Nanobody variants against a Niabella glycoside hydrolase

The binder covers a patch of β-strands and adjoining loops toward the C-terminal end of a glycoside hydrolase sequence from Niabella. Hydrophobic side chains share this surface with several lysines and arginines and a glutamate.

Target sequence: MTGANGIATQGKIFLVASGNYNDRSSSDSAFVYSHDQGKTWRLPVTMPAGYRSAVCFTGKNKAVTCGIAGIDISKDGGVNWKKISEEGFNTCAYNKADNSVYFVGNNGRVGKLLLR

Starting nanobody (VHH): QVQLVESGGGSVQAGGSLRLSCVASGDIDIIYAIGWFRQAPGKEREGVAALAYDGLRTYYADSVKGRFTVSLDNAKNTVYLQMNSLKPEDTALYYCAAPVILLGSLLNPKYYDYWGQGTQVTVSA

Backbone model:
Amino acid sequence: MTGANGIATQGKIFLVASGNYNDRSSSDSAFVYSHDQGKTWRLPVTMPAGYRSAVCFTGKNKAVTCGIAGIDISKDGGVNWKKISEEGFNTCAYNKADNSVYFVGNNGRVGKLLLR
Amino acid sequence: QVQLVESGGGSVQAGGSLRLSCVASGDIDIIYAIGWFRQAPGKEREGVAALAYDGLRTYYADSVKGRFTVSLDNAKNTVYLQMNSLKPEDTALYYCAAPVILLGSLLNPKYYDYWGQGTQVTVSA
Repeated sequence: MTGANGIATQGKIFLVASGNYNDRSSSDSAFVYSHDQGKTWRLPVTMPAGYRSAVCFTGKNKAVTCGIAGIDISKDGGVNWKKISEEGFNTCAYNKADNSVYFVGNNGRVGKLLLR
Repeated sequence: QVQLVESGGGSVQAGGSLRLSCVASGDIDIIYAIGWFRQAPGKEREGVAALAYDGLRTYYADSVKGRFTVSLDNAKNTVYLQMNSLKPEDTALYYCAAPVILLGSLLNPKYYDYWGQGTQVTVSA
């Protein structure tokens, strides 16, 4: 693991975005998860598609991860990720009030994912 | 992946009406809107109308306000564009599209990620 970039927790599920900032398109070290409160860690079966710098939960077992190389979602507690956008951001946060994920990137760029 | 399929295009005389349909399928939970765009030969693609699912808010280009109406049939995952009082200048290939990340105006095509193949509308003088 080249370095931890962001962490999120939901009960026993821990998600850690990690990766090499200098190799942003590589998915070979992008992410790890734990389902036992950090006692053991595993690589996702389907990795996020490139460098990711932040992760947040959006519901039970559901999470979003973002980075300068794109955005992925998981519906199974970080075991499998699916890329949903090429848009690059540095960090993200979930807002329960409007059921959305907000992203902030370079030059104050702001994006929003509305969850249905 | 989201798939969008347009239908309902055709030829009409000026003053006529057409209704276009945009059926969405696949990972549709991640989209929050459907936009309608058009491109005439030799021109840039332009926004026509859009519907945001939050509050069913609608947006229209000035050139179509009062003539076109966008609506949603949520049970069929279908967005309609009702085009009334059609003019020859409405002749174009019409596309529906869906954005994922909200970045700006819903009438700006650069903010849209998924696109249909288009349906032709031809309005005779």

All structures and binding changes here are computed predictions, not observations. Numbering is sequential along each chain, not by an antibody scheme. Edited residues are always the binder's, and the residues they touch are the target's.

1. Aspartate 29 goes to threonine in CDR1, and leucine 103 to tryptophan in CDR3. Asp29 grazes target Lys75 and Arg116, while Leu103 rests on Glu87 and Phe89. Were the binder to take on these edits, the predicted result would be weaker binding. No reliable pose emerges, so neither edit can be singled out, and the starting design stays.

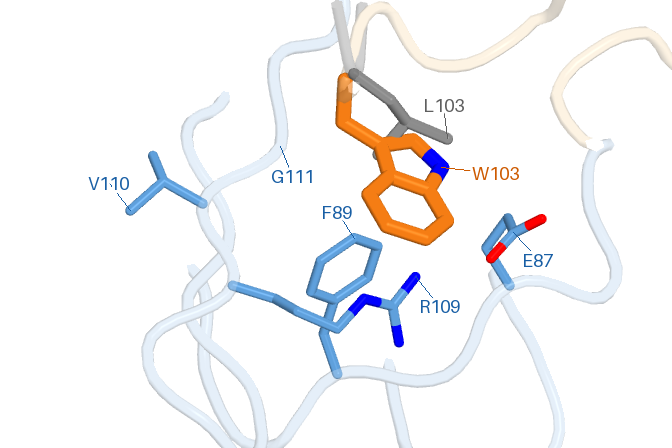
Leucine 103 to tryptophan, with the old side chain gray, the new one orange and target residues, including Glu87 and Phe89, blue. Only one of the repeated predictions is pictured each time, with dashes for its possible hydrogen bonds; a bond that most other predictions lack is treated as absent in the text.

2. Aspartate 29 goes to arginine, and tyrosine 114 to methionine. Asp29 lies by target Lys75 and Arg116, and Tyr114 brushes Ile84. Introduced together, the edits compromise predicted affinity. The pose is uncertain, but arginine may be repelled by its basic neighbours.

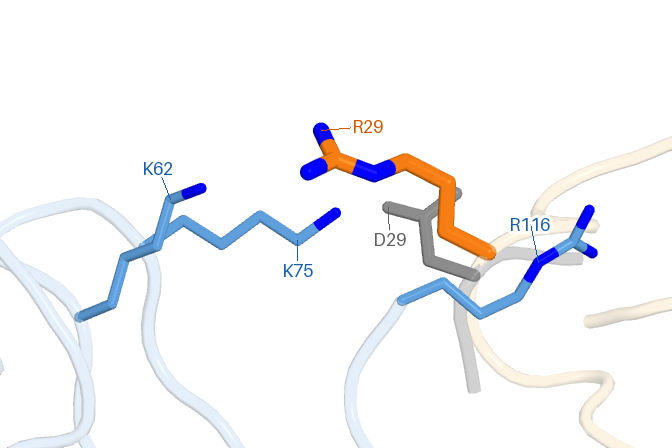
Aspartate 29 to arginine, overlaid on the earlier pose beside target Lys62, Lys75 and Arg116.

3. Isoleucines 28 and 101 both go to valine. The Ile28 backbone hydrogen-bonds to target Arg116, and Ile101 fills a pocket of Ile71, Phe89, Phe103, Gly111 and Leu113. Binder against target: a computed regression from the best design so far. No dependable structure results, though the shorter valine may underfill the pocket.

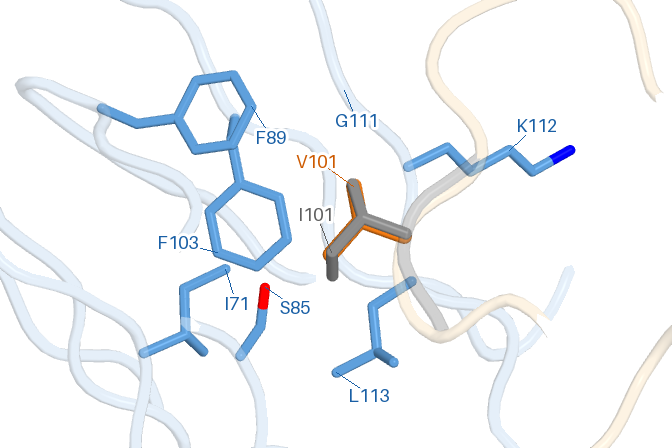
Isoleucine 101 to valine among target Ile71, Phe89 and Phe103.

4. Isoleucine 101, in that pocket, goes to tyrosine, and tyrosine 114, beside target Ile84, to tryptophan. In the modelled complex, this variant binds less favorably than the best design so far. Its placement is unresolved; tyrosine may be too large and polar for the pocket.

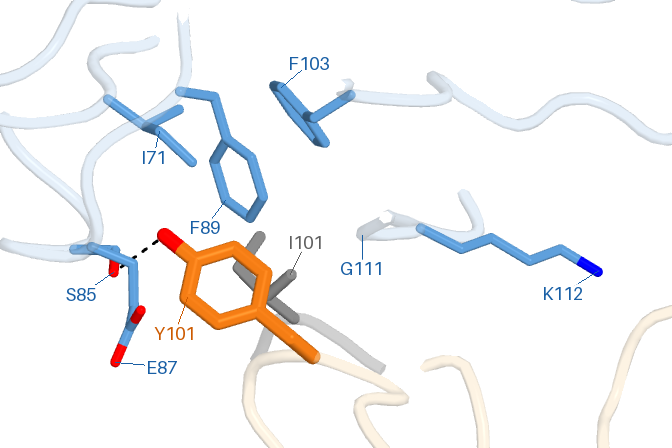
Isoleucine 101 to tyrosine among target Ile71, Phe89 and Phe103.

5. Leucine 102 goes to isoleucine, and leucine 103 to methionine. Leu102 lies against target Lys112 and pairs with its backbone, while Leu103 covers Glu87 and Phe89. Were the binder to adopt both, predicted binding would improve. Those contacts persist, binder Gln1 gains a hydrogen bond to the target's Lys83 backbone, and the binder's Ile31 backbone gains one to Arg116. Branched isoleucine may favor strand-like pairing, or flexible methionine may fit better. Both edits carry forward.

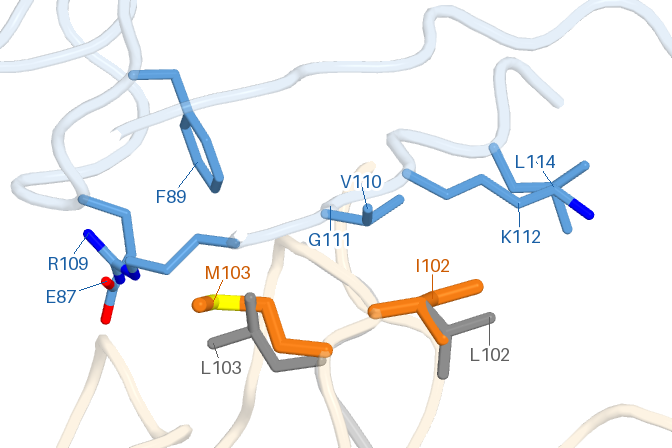
Leucine 103 to methionine and leucine 102 to isoleucine near target Glu87, Phe89 and Lys112.

6. Aspartate 29, grazing target Arg116, goes to proline, and isoleucine 102, paired with Lys112, to glutamine. Introduced into the binder, they roughly conserve predicted affinity. The Pro29 backbone bonds to Arg116, and Gln102 keeps the Lys112 pairing, plausibly because that bond uses only main-chain atoms. Neither edit is kept.

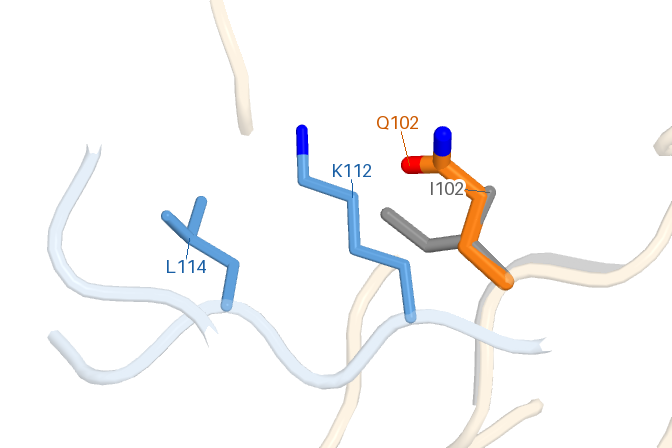
Isoleucine 102 to glutamine beside target Lys112 and Leu114.

7. Isoleucine 101, in the hydrophobic pocket, goes to valine, and isoleucine 102, on target Lys112, back to leucine. Binder against target: a predicted step down, with no trustworthy pose. Both variants containing Val101 fare worse, suggesting that the pocket needs isoleucine's extra carbon, although neither isolates that edit.

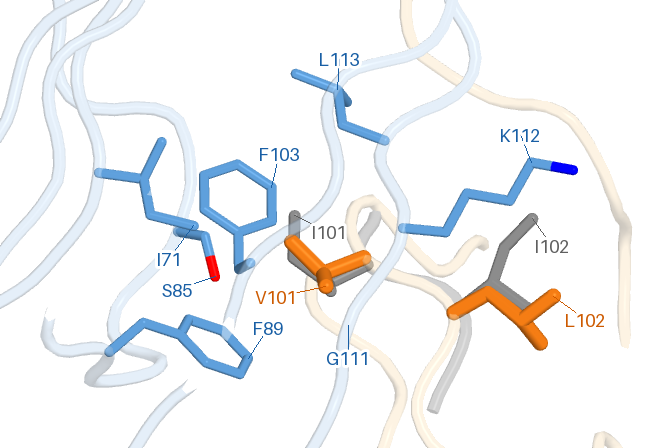
Isoleucine 101 to valine and isoleucine 102 to leucine near target Phe89, Phe103 and Lys112.

8. Valine 100 goes to arginine, and aspartate 113 to proline. Val100 touches target Ile84, while Asp113 hydrogen-bonds to Ser85 near the like-charged Glu87. As modelled, the variant binds about as favorably as the best design so far. The pose shifts: Arg100 lies on Ile84 and Ser85, and Pro113 makes no lasting contact. Binder Asp29 gains a salt bridge to Lys75, but Gln1 and Ile31 lose their hydrogen bonds. Gains and losses may cancel, and neither edit is kept.

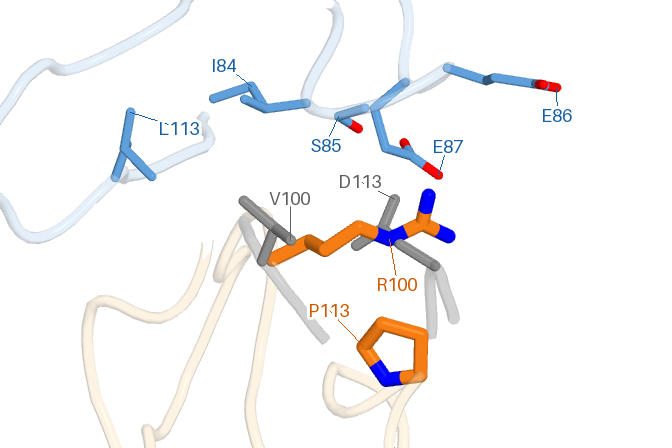
Valine 100 to arginine and aspartate 113 to proline near target Ile84, Ser85 and Glu87.

9. Isoleucine 28, backbone-bonded to target Arg116, goes to aspartate, and methionine 103, on Glu87 and Phe89, to asparagine. Were the binder to take these on, the result would be a large predicted loss of binding. The geometry is uncertain, but short, polar asparagine probably covers Phe89 poorly.

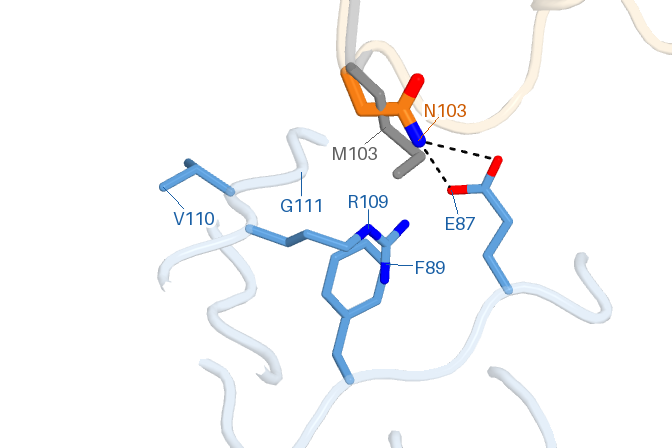
Methionine 103 to asparagine beside target Glu87 and Phe89.

10. Isoleucine 31 goes to glutamate, and tyrosine 53, in CDR2, to asparagine. The Ile31 backbone bonds to target Arg116, which Tyr53 only skims. Introduced together, the edits improve predicted affinity. Glu31 pairs with the Leu114 backbone and forms a salt bridge with Arg116, while Asn53 touches Leu114. Binder Asp29 now bridges to Lys75, though Asp113 loses its Ser85 bond. Added backbone pairing and matched charges probably explain the gain. Both edits carry forward.

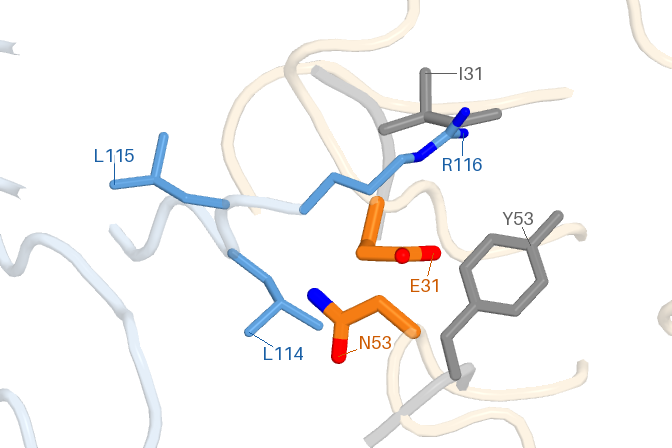
Isoleucine 31 to glutamate and tyrosine 53 to asparagine near target Leu114 and Arg116, with the old binder overlaid on the new pose.

11. Isoleucine 28 and glutamate 31 both go to glutamine. Ile28 now hardly reaches target Arg116, the salt-bridge partner of Glu31. Binder against target: a computed improvement on the best design so far. Gln28 lies against Arg116 and hydrogen-bonds to it. Gln31 gives up the salt bridge but retains the Leu114 pairing, suggesting that charge is dispensable here. Both edits carry forward.

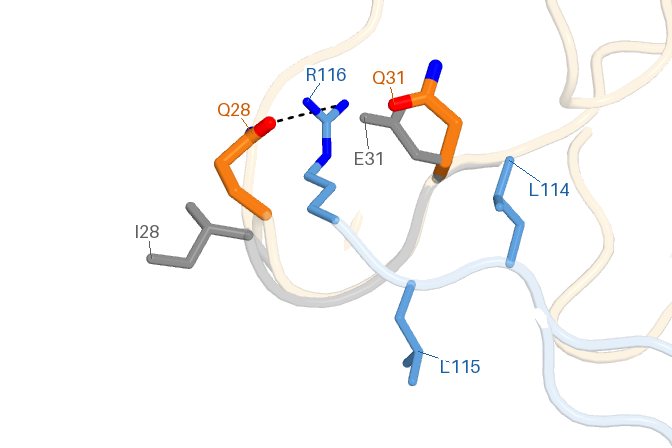
Glutamate 31 and isoleucine 28 to glutamine near target Leu114 and Arg116.

12. Glutamine 31 goes to isoleucine, isoleucine 102 to asparagine, and methionine 103 to isoleucine. Gln31 and Ile102 pair with target Leu114 and Lys112 respectively, and Met103 covers Glu87 and Phe89. In the model, this variant binds far less favorably. No pose is secure, but the edits may disturb both backbone pairings at once.

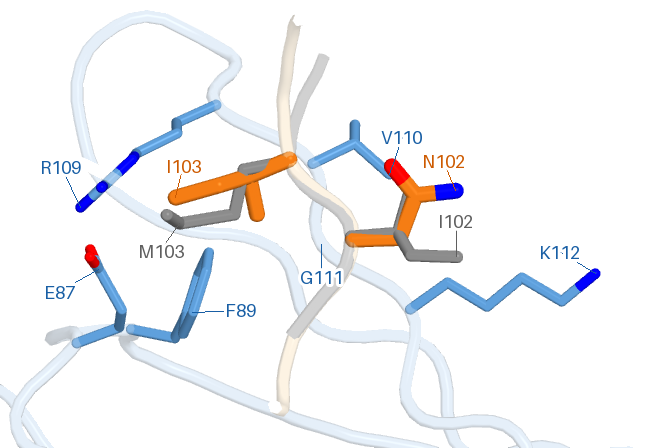
Methionine 103 to isoleucine and isoleucine 102 to asparagine near target Phe89 and Lys112.

13. Asparagine 53 goes back to tyrosine, aspartate 54 to glutamate, and proline 99 to methionine. Asn53 touches target Leu114, Asp54 grazes it, and Pro99 has no stable contact. Were the binder to accept all three, predicted binding would improve. Tyr53 lies across Lys112 and Leu114 and hydrogen-bonds to Lys112, while Glu54 forms a salt bridge with Arg116, so longer reach probably helps. Met99 has no stable contact either. Binder Asp27 and Asp29 trade their bridges to Lys82 for ones to Lys75 and Lys62 respectively. All three edits carry forward.

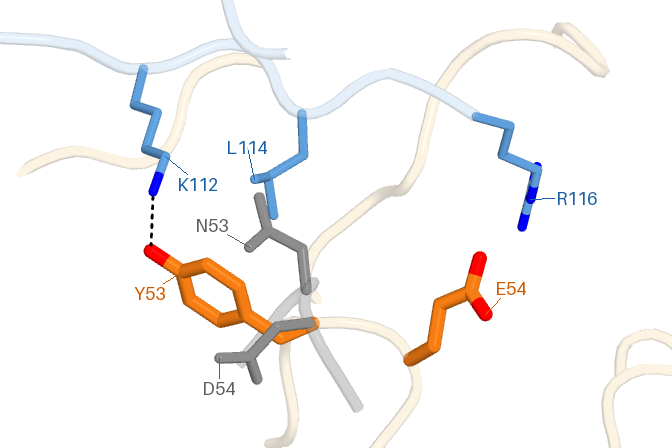
Asparagine 53 to tyrosine and aspartate 54 to glutamate near target Lys112, Leu114 and Arg116.

14. Glutamine 28 goes to tryptophan, and aspartate 29 to methionine. Both old residues bond to target Arg116 through their backbones, and Asp29 bridges Lys62 and Lys75. Introduced into the binder, the pair severely compromises predicted affinity. The pose is unresolved, but removing the charge that serves two lysines is a likely cause.

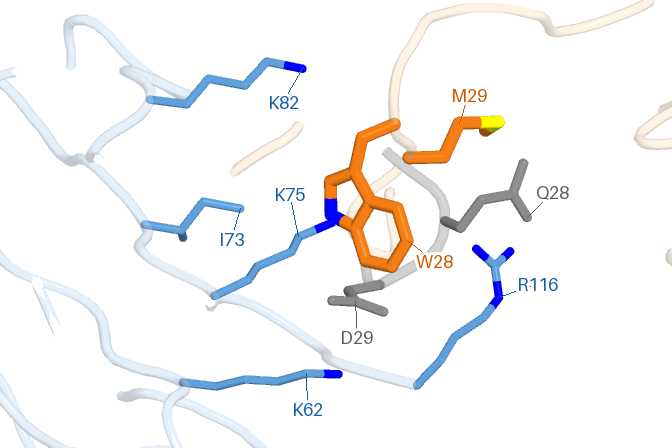
Aspartate 29 to methionine and glutamine 28 to tryptophan, overlaid on the earlier pose near target Lys62, Lys75 and Arg116.

15. Glutamine 31 to isoleucine, isoleucine 102 to asparagine and methionine 103 to isoleucine recur on the updated design. Gln31 contacts target Leu114 through Arg116, Ile102 contacts Lys112 and Leu114, and Met103 contacts Glu87, Phe89 and Arg109. Binder against target: a predicted regression. Asn102 keeps the Lys112 pairing, but Ile31 retains only a backbone bond to Arg116, and Ile103 misses Arg109. Binder Asp29 also loses both salt bridges, so a loosened CDR1 may be responsible.

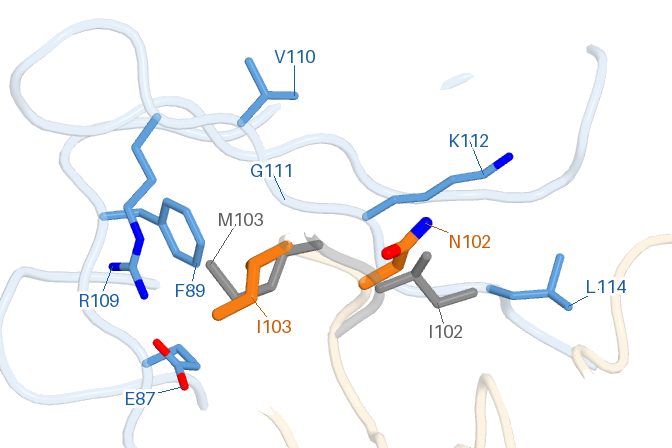
Methionine 103 to isoleucine and isoleucine 102 to asparagine near target Phe89, Arg109 and Leu114.

16. Isoleucine 101, in the pocket, goes to glutamine, and isoleucine 102, against target Lys112 and Leu114, to tyrosine. In the computed complex, the variant binds far less favorably than the best design so far. No reliable placement emerges, though burying a polar amide among hydrophobic residues is probably costly.

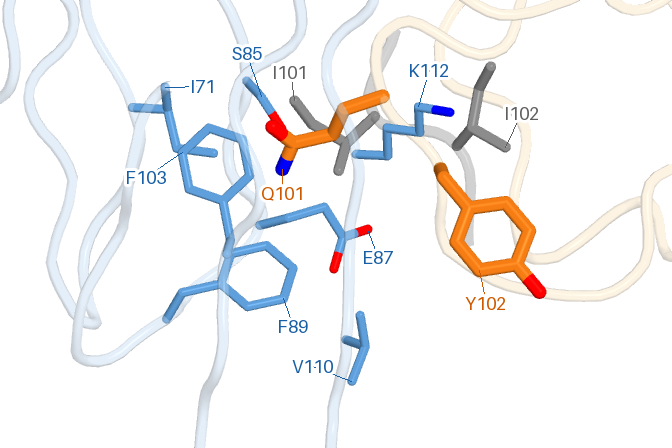
Isoleucine 101 to glutamine and isoleucine 102 to tyrosine, overlaid on the earlier pose near target Phe89, Phe103 and Lys112.

17. Aspartate 27 goes to asparagine, aspartate 29 to threonine, and isoleucine 102 to leucine. Both aspartates bridge to target Lys75, Asp29 also to Lys62, and Ile102 pairs with Lys112. Were the binder to take these on, predicted binding would fall sharply. The structure is uncertain, but neutral side chains cannot keep those salt bridges, which may explain the drop.

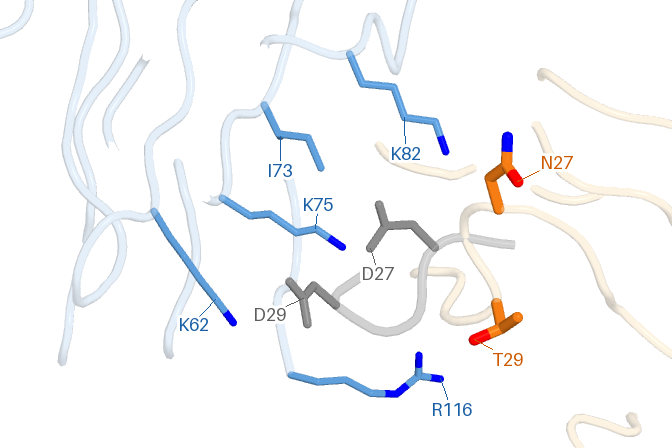
Aspartate 29 to threonine and aspartate 27 to asparagine, overlaid on the earlier pose near target Lys62 and Lys75.

18. Aspartate 27 goes to glycine, aspartate 29 to lysine, and methionine 103 to glutamate. The aspartates face the same lysines, and Met103 lies on target Glu87, Phe89 and Arg109. Introduced together, the edits greatly reduce predicted affinity. Without a dependable pose, repulsion is only an inference: Lys29 would face lysines, and Glu103 a glutamate.

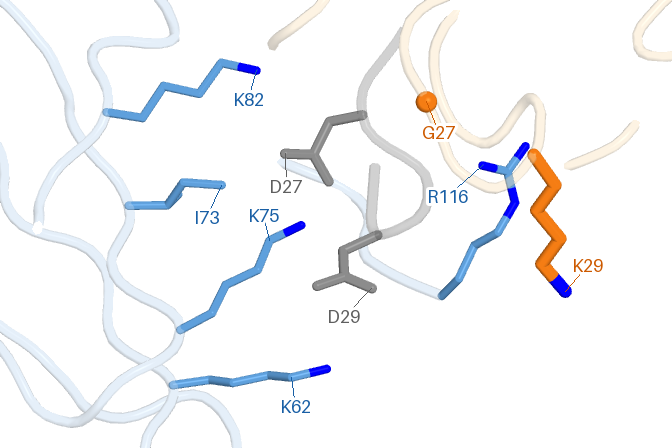
Aspartate 29 to lysine and aspartate 27 to glycine, overlaid on the earlier pose near target Lys62 and Lys75.

The best design overall is variant 13, which has a confidently modelled interface and is predicted to bind far better than the start. It differs by Gln28, Gln31, Glu54, Met99, Ile102 and Met103.

Final sequence: QVQLVESGGGSVQAGGSLRLSCVASGDQDIQYAIGWFRQAPGKEREGVAALAYEGLRTYYADSVKGRFTVSLDNAKNTVYLQMNSLKPEDTALYYCAAMVIIMGSLLNPKYYDYWGQGTQVTVSA

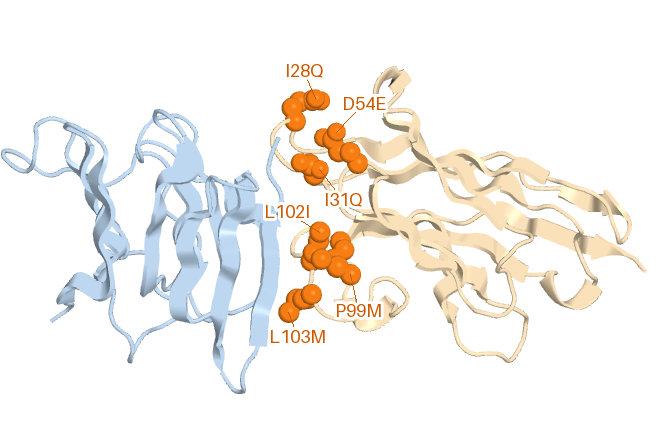
The final complex, with the target pale blue, the binder pale orange and side chains that differ from the start as orange spheres.

The predictions favor a hydrophobic CDR3, with binder Ile101 in the pocket around target Phe89 and Phe103, Val100 on Ile84, and flexible Met103 across Glu87, Phe89 and Arg109. They also favor backbone pairing with the target's last strand, from binder Ile102 to Lys112 and from Gln31 to Leu114. Around this core, binder Tyr53 covers Lys112 and Leu114, and the acidic Asp27, Asp29 and Glu54 meet the target's Lys75, Lys62 and Arg116.

Because the edits come in groups, individual roles remain inferred. The predictions argue against smaller, bulkier or polar replacements at binder position 101, short polar or acidic ones at 103, and neutral or positive residues at 27 and 29 once their salt bridges have formed.